# Mutating a minibinder against a Lysobacter UrcA family protein

## The starting design

The starting design was a 65-residue minibinder directed at a UrcA family protein from Lysobacter. All structures and effects described here were predicted by computation, not measured.

Target sequence: MLIGVSAAGSAVAQEPTDLNTITVLAPRITYQTTRDRESAIPKKLEIAQKSAMVDYGDLDLTRTADLYTLKGRVEAAATRICGELTELFPDGTPSTTVCTRRATDDAMAQVERTARNASR

Starting binder sequence: PSPEERERAERARAFLRALEERLGIEIVVIGDRLPFAGRSAEELERMLDSVNSVEALERLIFRFQ

Structure prediction before any mutation:
Amino acid sequence: MLIGVSAAGSAVAQEPTDLNTITVLAPRITYQTTRDRESAIPKKLEIAQKSAMVDYGDLDLTRTADLYTLKGRVEAAATRICGELTELFPDGTPSTTVCTRRATDDAMAQVERTARNASR
Amino acid sequence: PSPEERERAERARAFLRALEERLGIEIVVIGDRLPFAGRSAEELERMLDSVNSVEALERLIFRFQ
């Protein structure tokens, strides 16, 4: 009897990605508090999350110029969604500047991984 | 939405409801994306066990960018 069951590698639960896209994602929160004779206590938390998919199907990521183009698209997308979040929660957190930086940095990690895979 | 997306959304909503009960706050989701919908059931269980304050929830929200 020669039943070999190869150990299946764990399927890593990953966010599904559309072909040739980078996902830019940002959250923003605000609180509503009780103001009484006591200290302010959080009573309600509002959360918004926005995302954008940045297409790179027209780019060759082994080329430095195209890599810079993709990074620019990522930065523009982060700026846009963080601006939209600020309109939803004008007094929320984090600041628009911090929102944009965090969303950009996270998306750049995806860009770098994608570019590395394209070099194979 | 696909069946997988629907299932993830239901898990994320259940997770948020559990946090509301544990923390004694109301959590309102606004916008076009549901927080934590990309997390596995196992991750959500660990996260639920670890969140004992609003500050911890805040860190969790921003940790998964």

The binder's first strand, including E26, V28 and I30, lay along a target strand and formed backbone hydrogen bonds with target K43, L45 and I47. In the following loop, binder R33 hydrogen-bonded to target S51. The binder's third helix presented V54, L57, E58, I61 and F62 to a largely nonpolar surface formed by target P27, I29, Y31, L45, I47, T93 and P94.

Each trial mutated the binder in the running best, initially the starting design. A mutation was carried forward only where stated.

## Trial 1: I27K

The I27K variant was built from the running best and was predicted to be a much weaker binder. Binder I27, in the first strand, had packed against target I47, whereas the lysine variant had no reliable pose. A charge was probably poorly tolerated at this nonpolar contact.

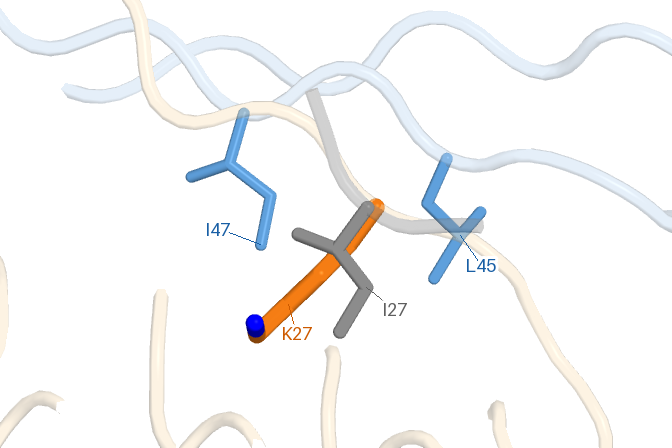
I27K near target L45 and I47, with the old side chain gray, the new one orange and target residues blue. Only one of the repeated predictions is pictured each time, with dashes for its possible hydrogen bonds; the description keeps to bonds found in a majority of the models.

## Trial 2: L57K

Versus the running best, L57K was probably a far weaker binder. L57, on the third helix, had rested against target L45, and the variant could not be placed with confidence. Lysine's charged tip likely made a poor partner for that leucine.

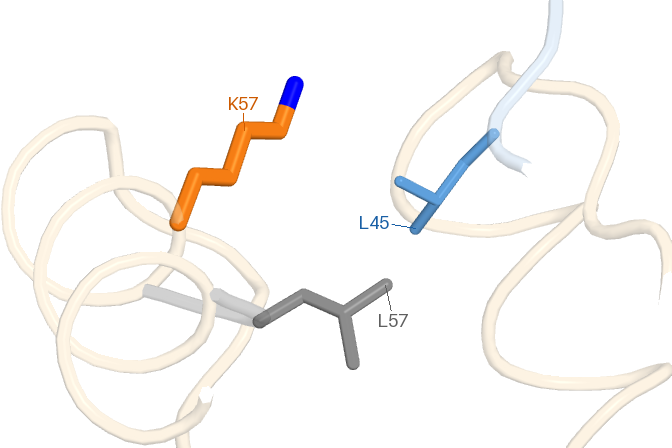
L57K near target L45, with the variant laid onto the earlier pose.

## Trial 3: E58D

E58D was predicted to weaken binding greatly. The third-helix glutamate had touched target I29 and Y31 and hydrogen-bonded to Y31. Aspartate kept the charge but gave no dependable pose, suggesting that a side chain one carbon shorter lacked the necessary reach.

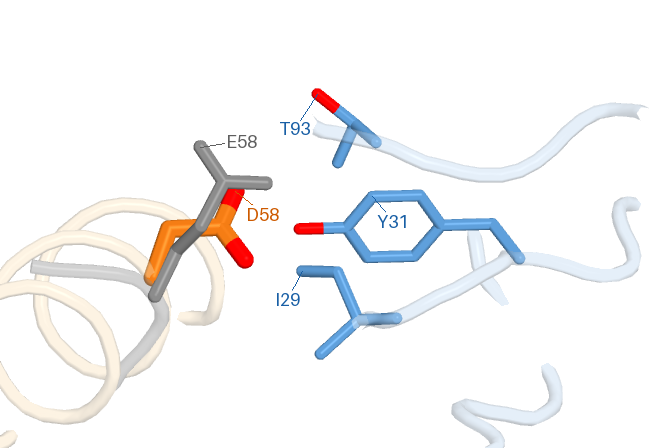
E58D near target I29, Y31 and T93, with the variant laid onto the earlier pose.

## Trial 4: P35R

Built from the running best, P35R was computed to bind much more weakly. The loop proline had lain against target I47, and with arginine the binder's placement became uncertain. The long, flexible side chain may have fitted poorly or loosened a loop that proline held in shape.

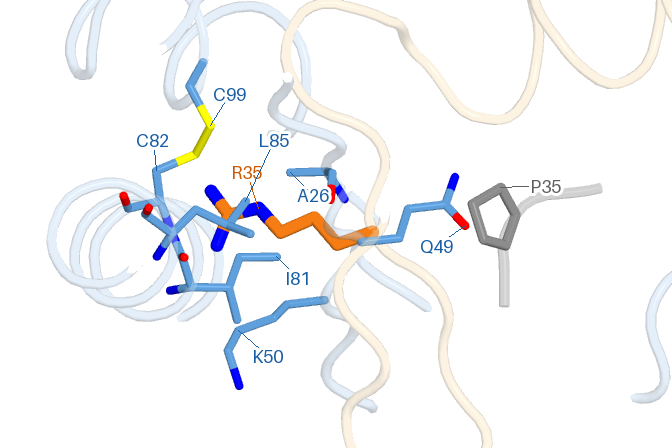
P35R with target residues including Q49, K50 and L85, the variant laid onto the earlier pose.

## Trial 5: R39E

Against the running best, R39E was probably the stronger binder, and it was carried forward. Neither residue at this loop position touched the target consistently, so contacts did not explain the gain. The charge reversal may have acted indirectly.

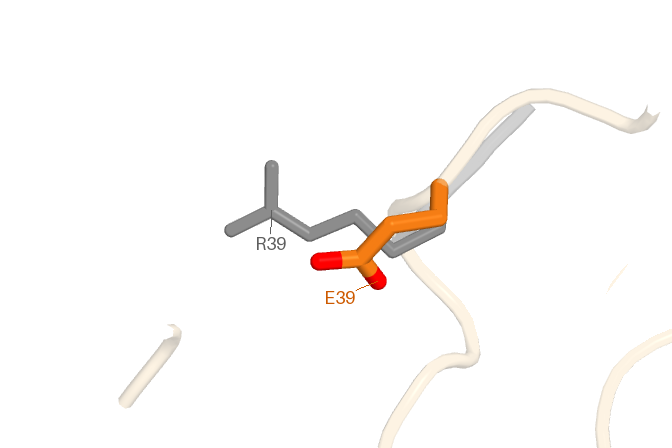
R39E, with the old binder laid onto the new pose and no target residue close enough to draw.

## Trial 6: V28I

V28I had essentially no effect on predicted binding. Both residues kept the strand's backbone hydrogen bonds to target L45 and I47, while packing moved from target K44 to E46. Either beta-branched side chain apparently supported the strand pairing.

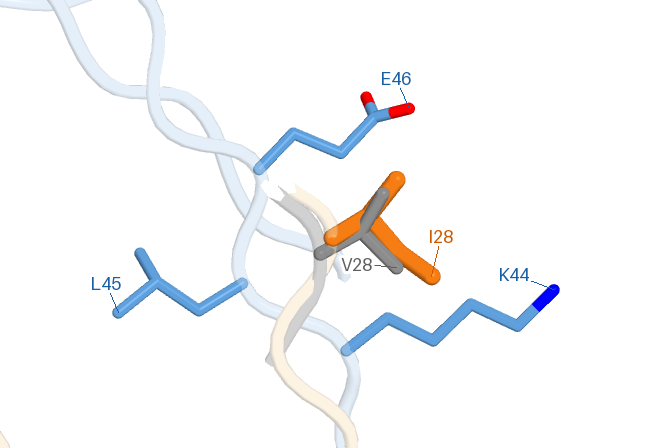
V28I near target K44, L45 and E46.

## Trial 7: V54Y

The V54Y variant, made from the running best, was modelled as the weaker binder. On the third helix, valine had contacted target Y31; tyrosine met target P42 instead, and the pose shifted. Binder E58 lost its contact with target I29 and its hydrogen bond to Y31, and binder I61 left target I47. New contacts from binder I27 to target L45 and binder Q65 to target R102 apparently did not compensate. The ring was probably too bulky.

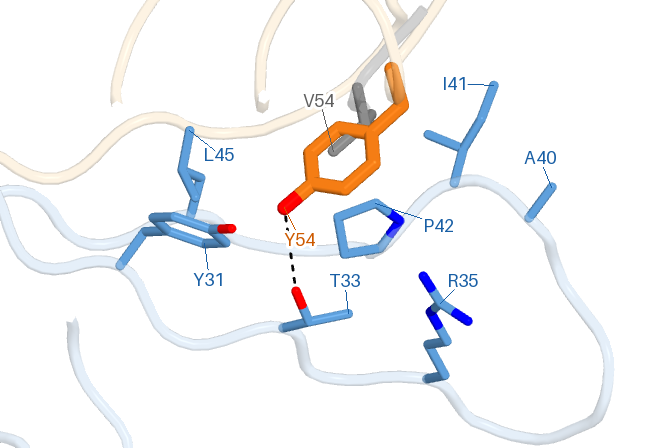
V54Y with target residues including Y31, P42 and L45, the old binder laid onto the new pose.

## Trial 8: P35L

Compared with the running best, P35L was probably the weaker binder. Proline only grazed target I47 and Q49 in this background, whereas leucine packed against Q49 and made a backbone hydrogen bond to it. Since both leucine and arginine fared worse, proline's restraint of the loop may have mattered more than added contact.

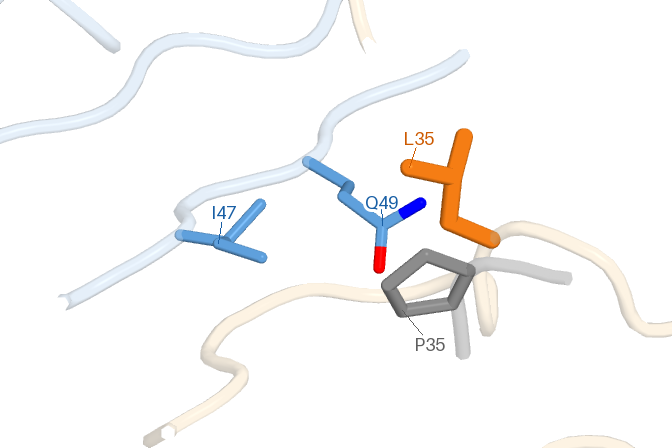
P35L near target I47 and Q49.

## Trial 9: F62A

F62A was predicted to weaken binding sharply. The third-helix phenylalanine had covered target P27, I29, T93 and P94; alanine made only a backbone hydrogen bond to target R102. The pose moved, and binder E58 lost its hydrogen bond to target Y31. Binder I30, D32 and R33 gained contacts around target Q49 and K50, including a D32–K50 salt bridge, but these seemingly could not replace the ring's packing.

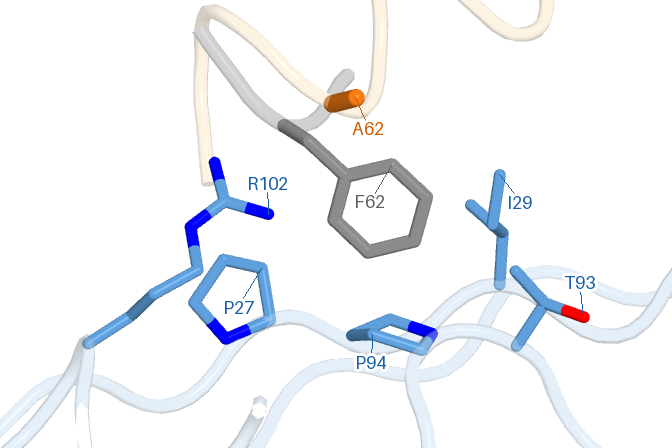
F62A near target P27, I29, T93, P94 and R102.

## Trial 10: R8E

Built from the running best, R8E was predicted to bind about as well. This first-helix position made no lasting target contact with either charge, consistent with the neutral result.

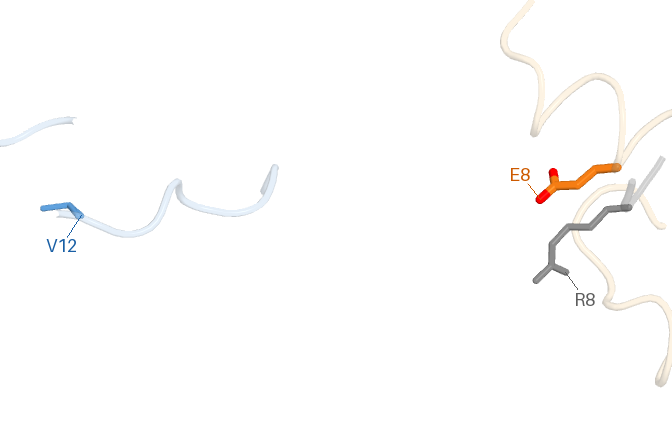
R8E near target V12.

## Trial 11: L57F

Versus the running best, L57F was probably an equally good binder. Phenylalanine packed against target L45 just as leucine had. Together with L57K, this suggested that the position needed nonpolar character but allowed some variation in size.

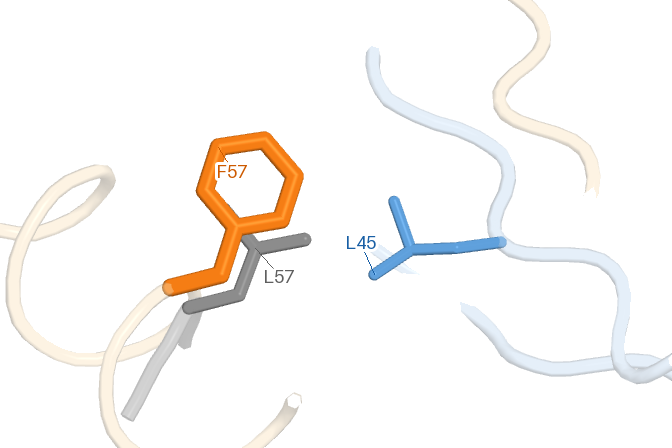
L57F near target L45.

## Trial 12: E58H

E58H weakened predicted binding. Histidine retained the contact with target I29 but neither touched nor hydrogen-bonded to Y31, although binder D32 gained a salt bridge to target K50. As with aspartate, the replacement probably could not reproduce glutamate's reach and geometry.

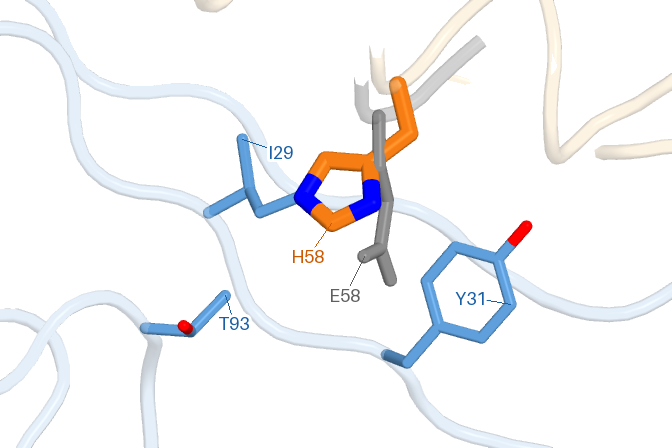
E58H near target I29, Y31 and T93.

## Trial 13: F62Y

The F62Y variant, derived from the running best, was computed to be a much weaker binder. Tyrosine kept all of phenylalanine's partners, added target R102 and formed hydrogen bonds with target T93, including its backbone. These contacts did not account for the loss. Given the alanine result, the site may have favored a large ring without a polar hydroxyl.

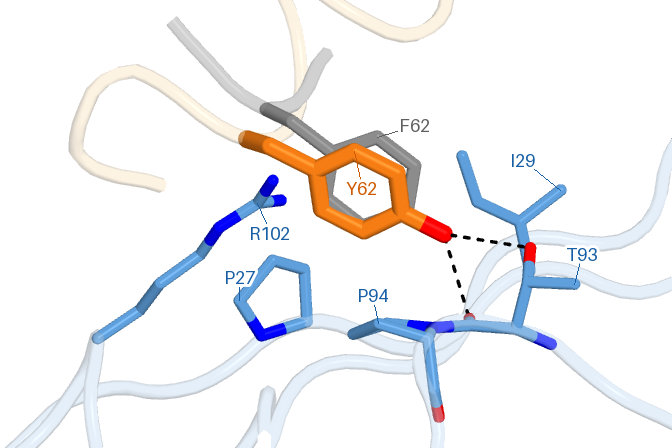
F62Y near target P27, I29, T93, P94 and R102.

## Trial 14: L34F

Against the running best, L34F was probably a far weaker binder. Neither side chain engaged the target steadily, leaving no direct explanation. The larger ring may have disturbed the loop carrying binder R33 and P35.

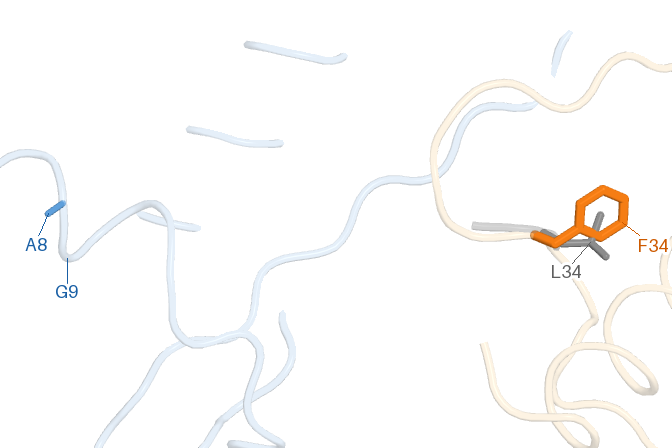
L34F near target A8 and G9.

## Trial 15: E5K

E5K was predicted to weaken binding. This first-helix position had no persistent target contact before or after the charge reversal, so the cause was unclear.

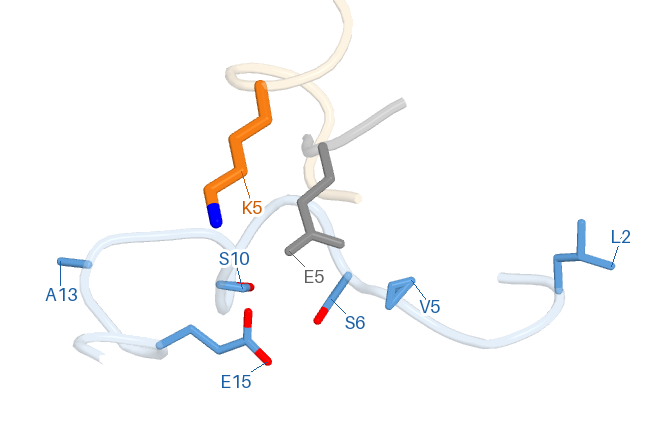
E5K with target residues including L2, V5, S6 and E15.

## Trial 16: E26Y

Made from the running best, E26Y was expected to bind far more weakly. E26 had begun the strand pairing, with backbone hydrogen bonds to target K43 and L45 and packing against K44. The variant yielded no trustworthy pose. An acidic side chain may have suited the neighboring target lysines better than an aromatic one.

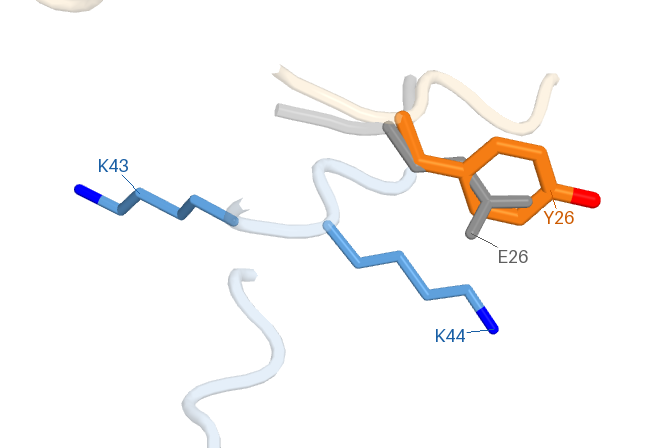
E26Y near target K43 and K44.

## Trial 17: I30D

Relative to the running best, I30D was probably the stronger binder, and it was carried forward alongside R39E. Isoleucine, in the first strand, had packed against target E46, L88 and F89. Aspartate gave up that packing but retained the backbone pairing with target I47, and binder D32 gained a salt bridge to target K50. The smaller, polar residue may have let the adjoining loop settle more favorably.

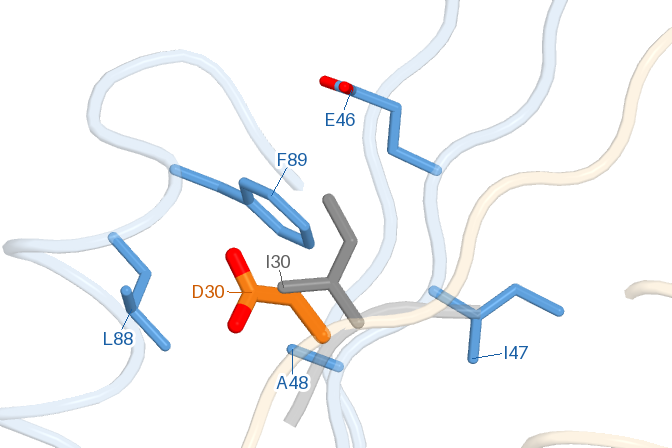
I30D near target E46, I47, A48, L88 and F89.

## Trial 18: F64N

F64N improved predicted binding and was carried forward. Near the binder's C-terminus, phenylalanine had only brushed target L25, Q49 and D106, and asparagine brushed D106 alone. Binder F62 also lost its contact with target T93. The contacts offered no clear reason for the gain, although a small polar residue may have suited this peripheral site.

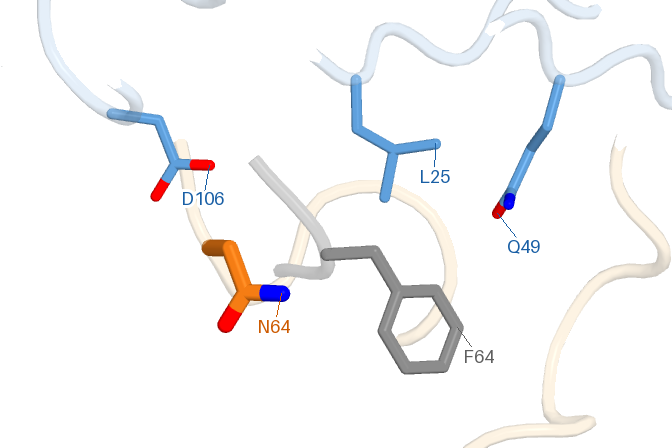
F64N near target L25, Q49 and D106.

## Trial 19: D30L

The D30L variant was built from the running best and was predicted to be the weaker binder. In this background aspartate touched target L88, whereas leucine packed against target F89. Backbone pairing with target I47 persisted, but binder R33 lost contact with target L25. Both isoleucine and leucine thus touched F89 and fared worse than aspartate, suggesting that nonpolar bulk here hindered the adjoining loop.

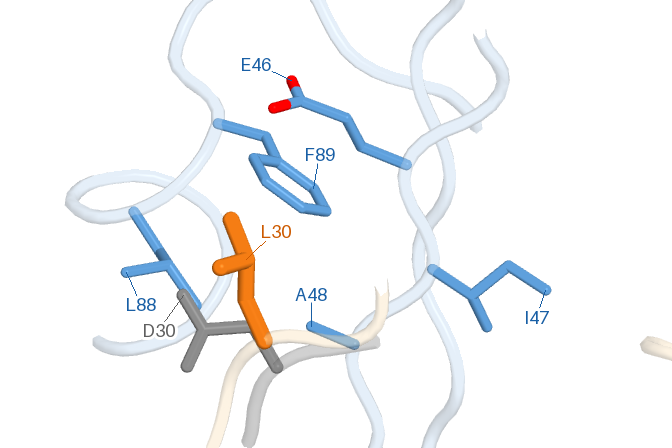
D30L near target E46, I47, A48, L88 and F89.

## The final design

The overall best was R39E+I30D+F64N, which had a confidently modelled interface and was predicted to bind far better than the starting design.

Final binder sequence: PSPEERERAERARAFLRALEERLGIEIVVDGDRLPFAGESAEELERMLDSVNSVEALERLIFRNQ

Its backbone pairing extended to target Q49 through binder D32 and R33, and D32 kept the salt bridge to target K50. Binder E58 still packed against target I29, but its hydrogen bond to Y31 was no longer seen.

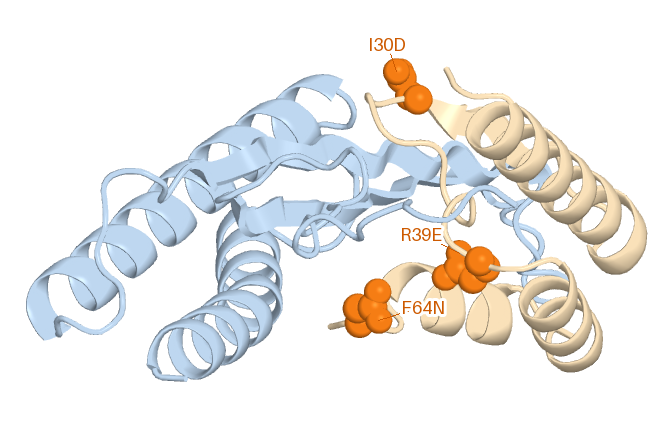
The final complex, with the target pale blue, the binder pale orange and side chains differing from the start as orange spheres.

## What the target wants from a binder

The predictions favored a binder strand paired with the target backbone from K43 to Q49. Along the binder, they favored glutamate at 26, nonpolar isoleucine at 27, valine or isoleucine at 28, and aspartate rather than a bulky aliphatic residue at 30. In the following loop, binder D32 and R33 engaged target Q49, K50 and S51, and leucine at 34 and proline at 35 outperformed their replacements.

On the third helix, they favored compact valine at 54, leucine or phenylalanine at 57 against target L45, and glutamate at 58. Binder I61 and F62 covered target P27 and I29, with phenylalanine strongly preferred over alanine or tyrosine at 62. Glutamate at 5 and 39 and asparagine at 64 were also favored, for reasons the contacts left open.

The predictions disfavored lysine at the nonpolar contacts made by binder positions 27 and 57, and larger aromatic side chains at 26, 34 and 54. Extra contacts or hydrogen bonds alone were no assurance of stronger predicted binding.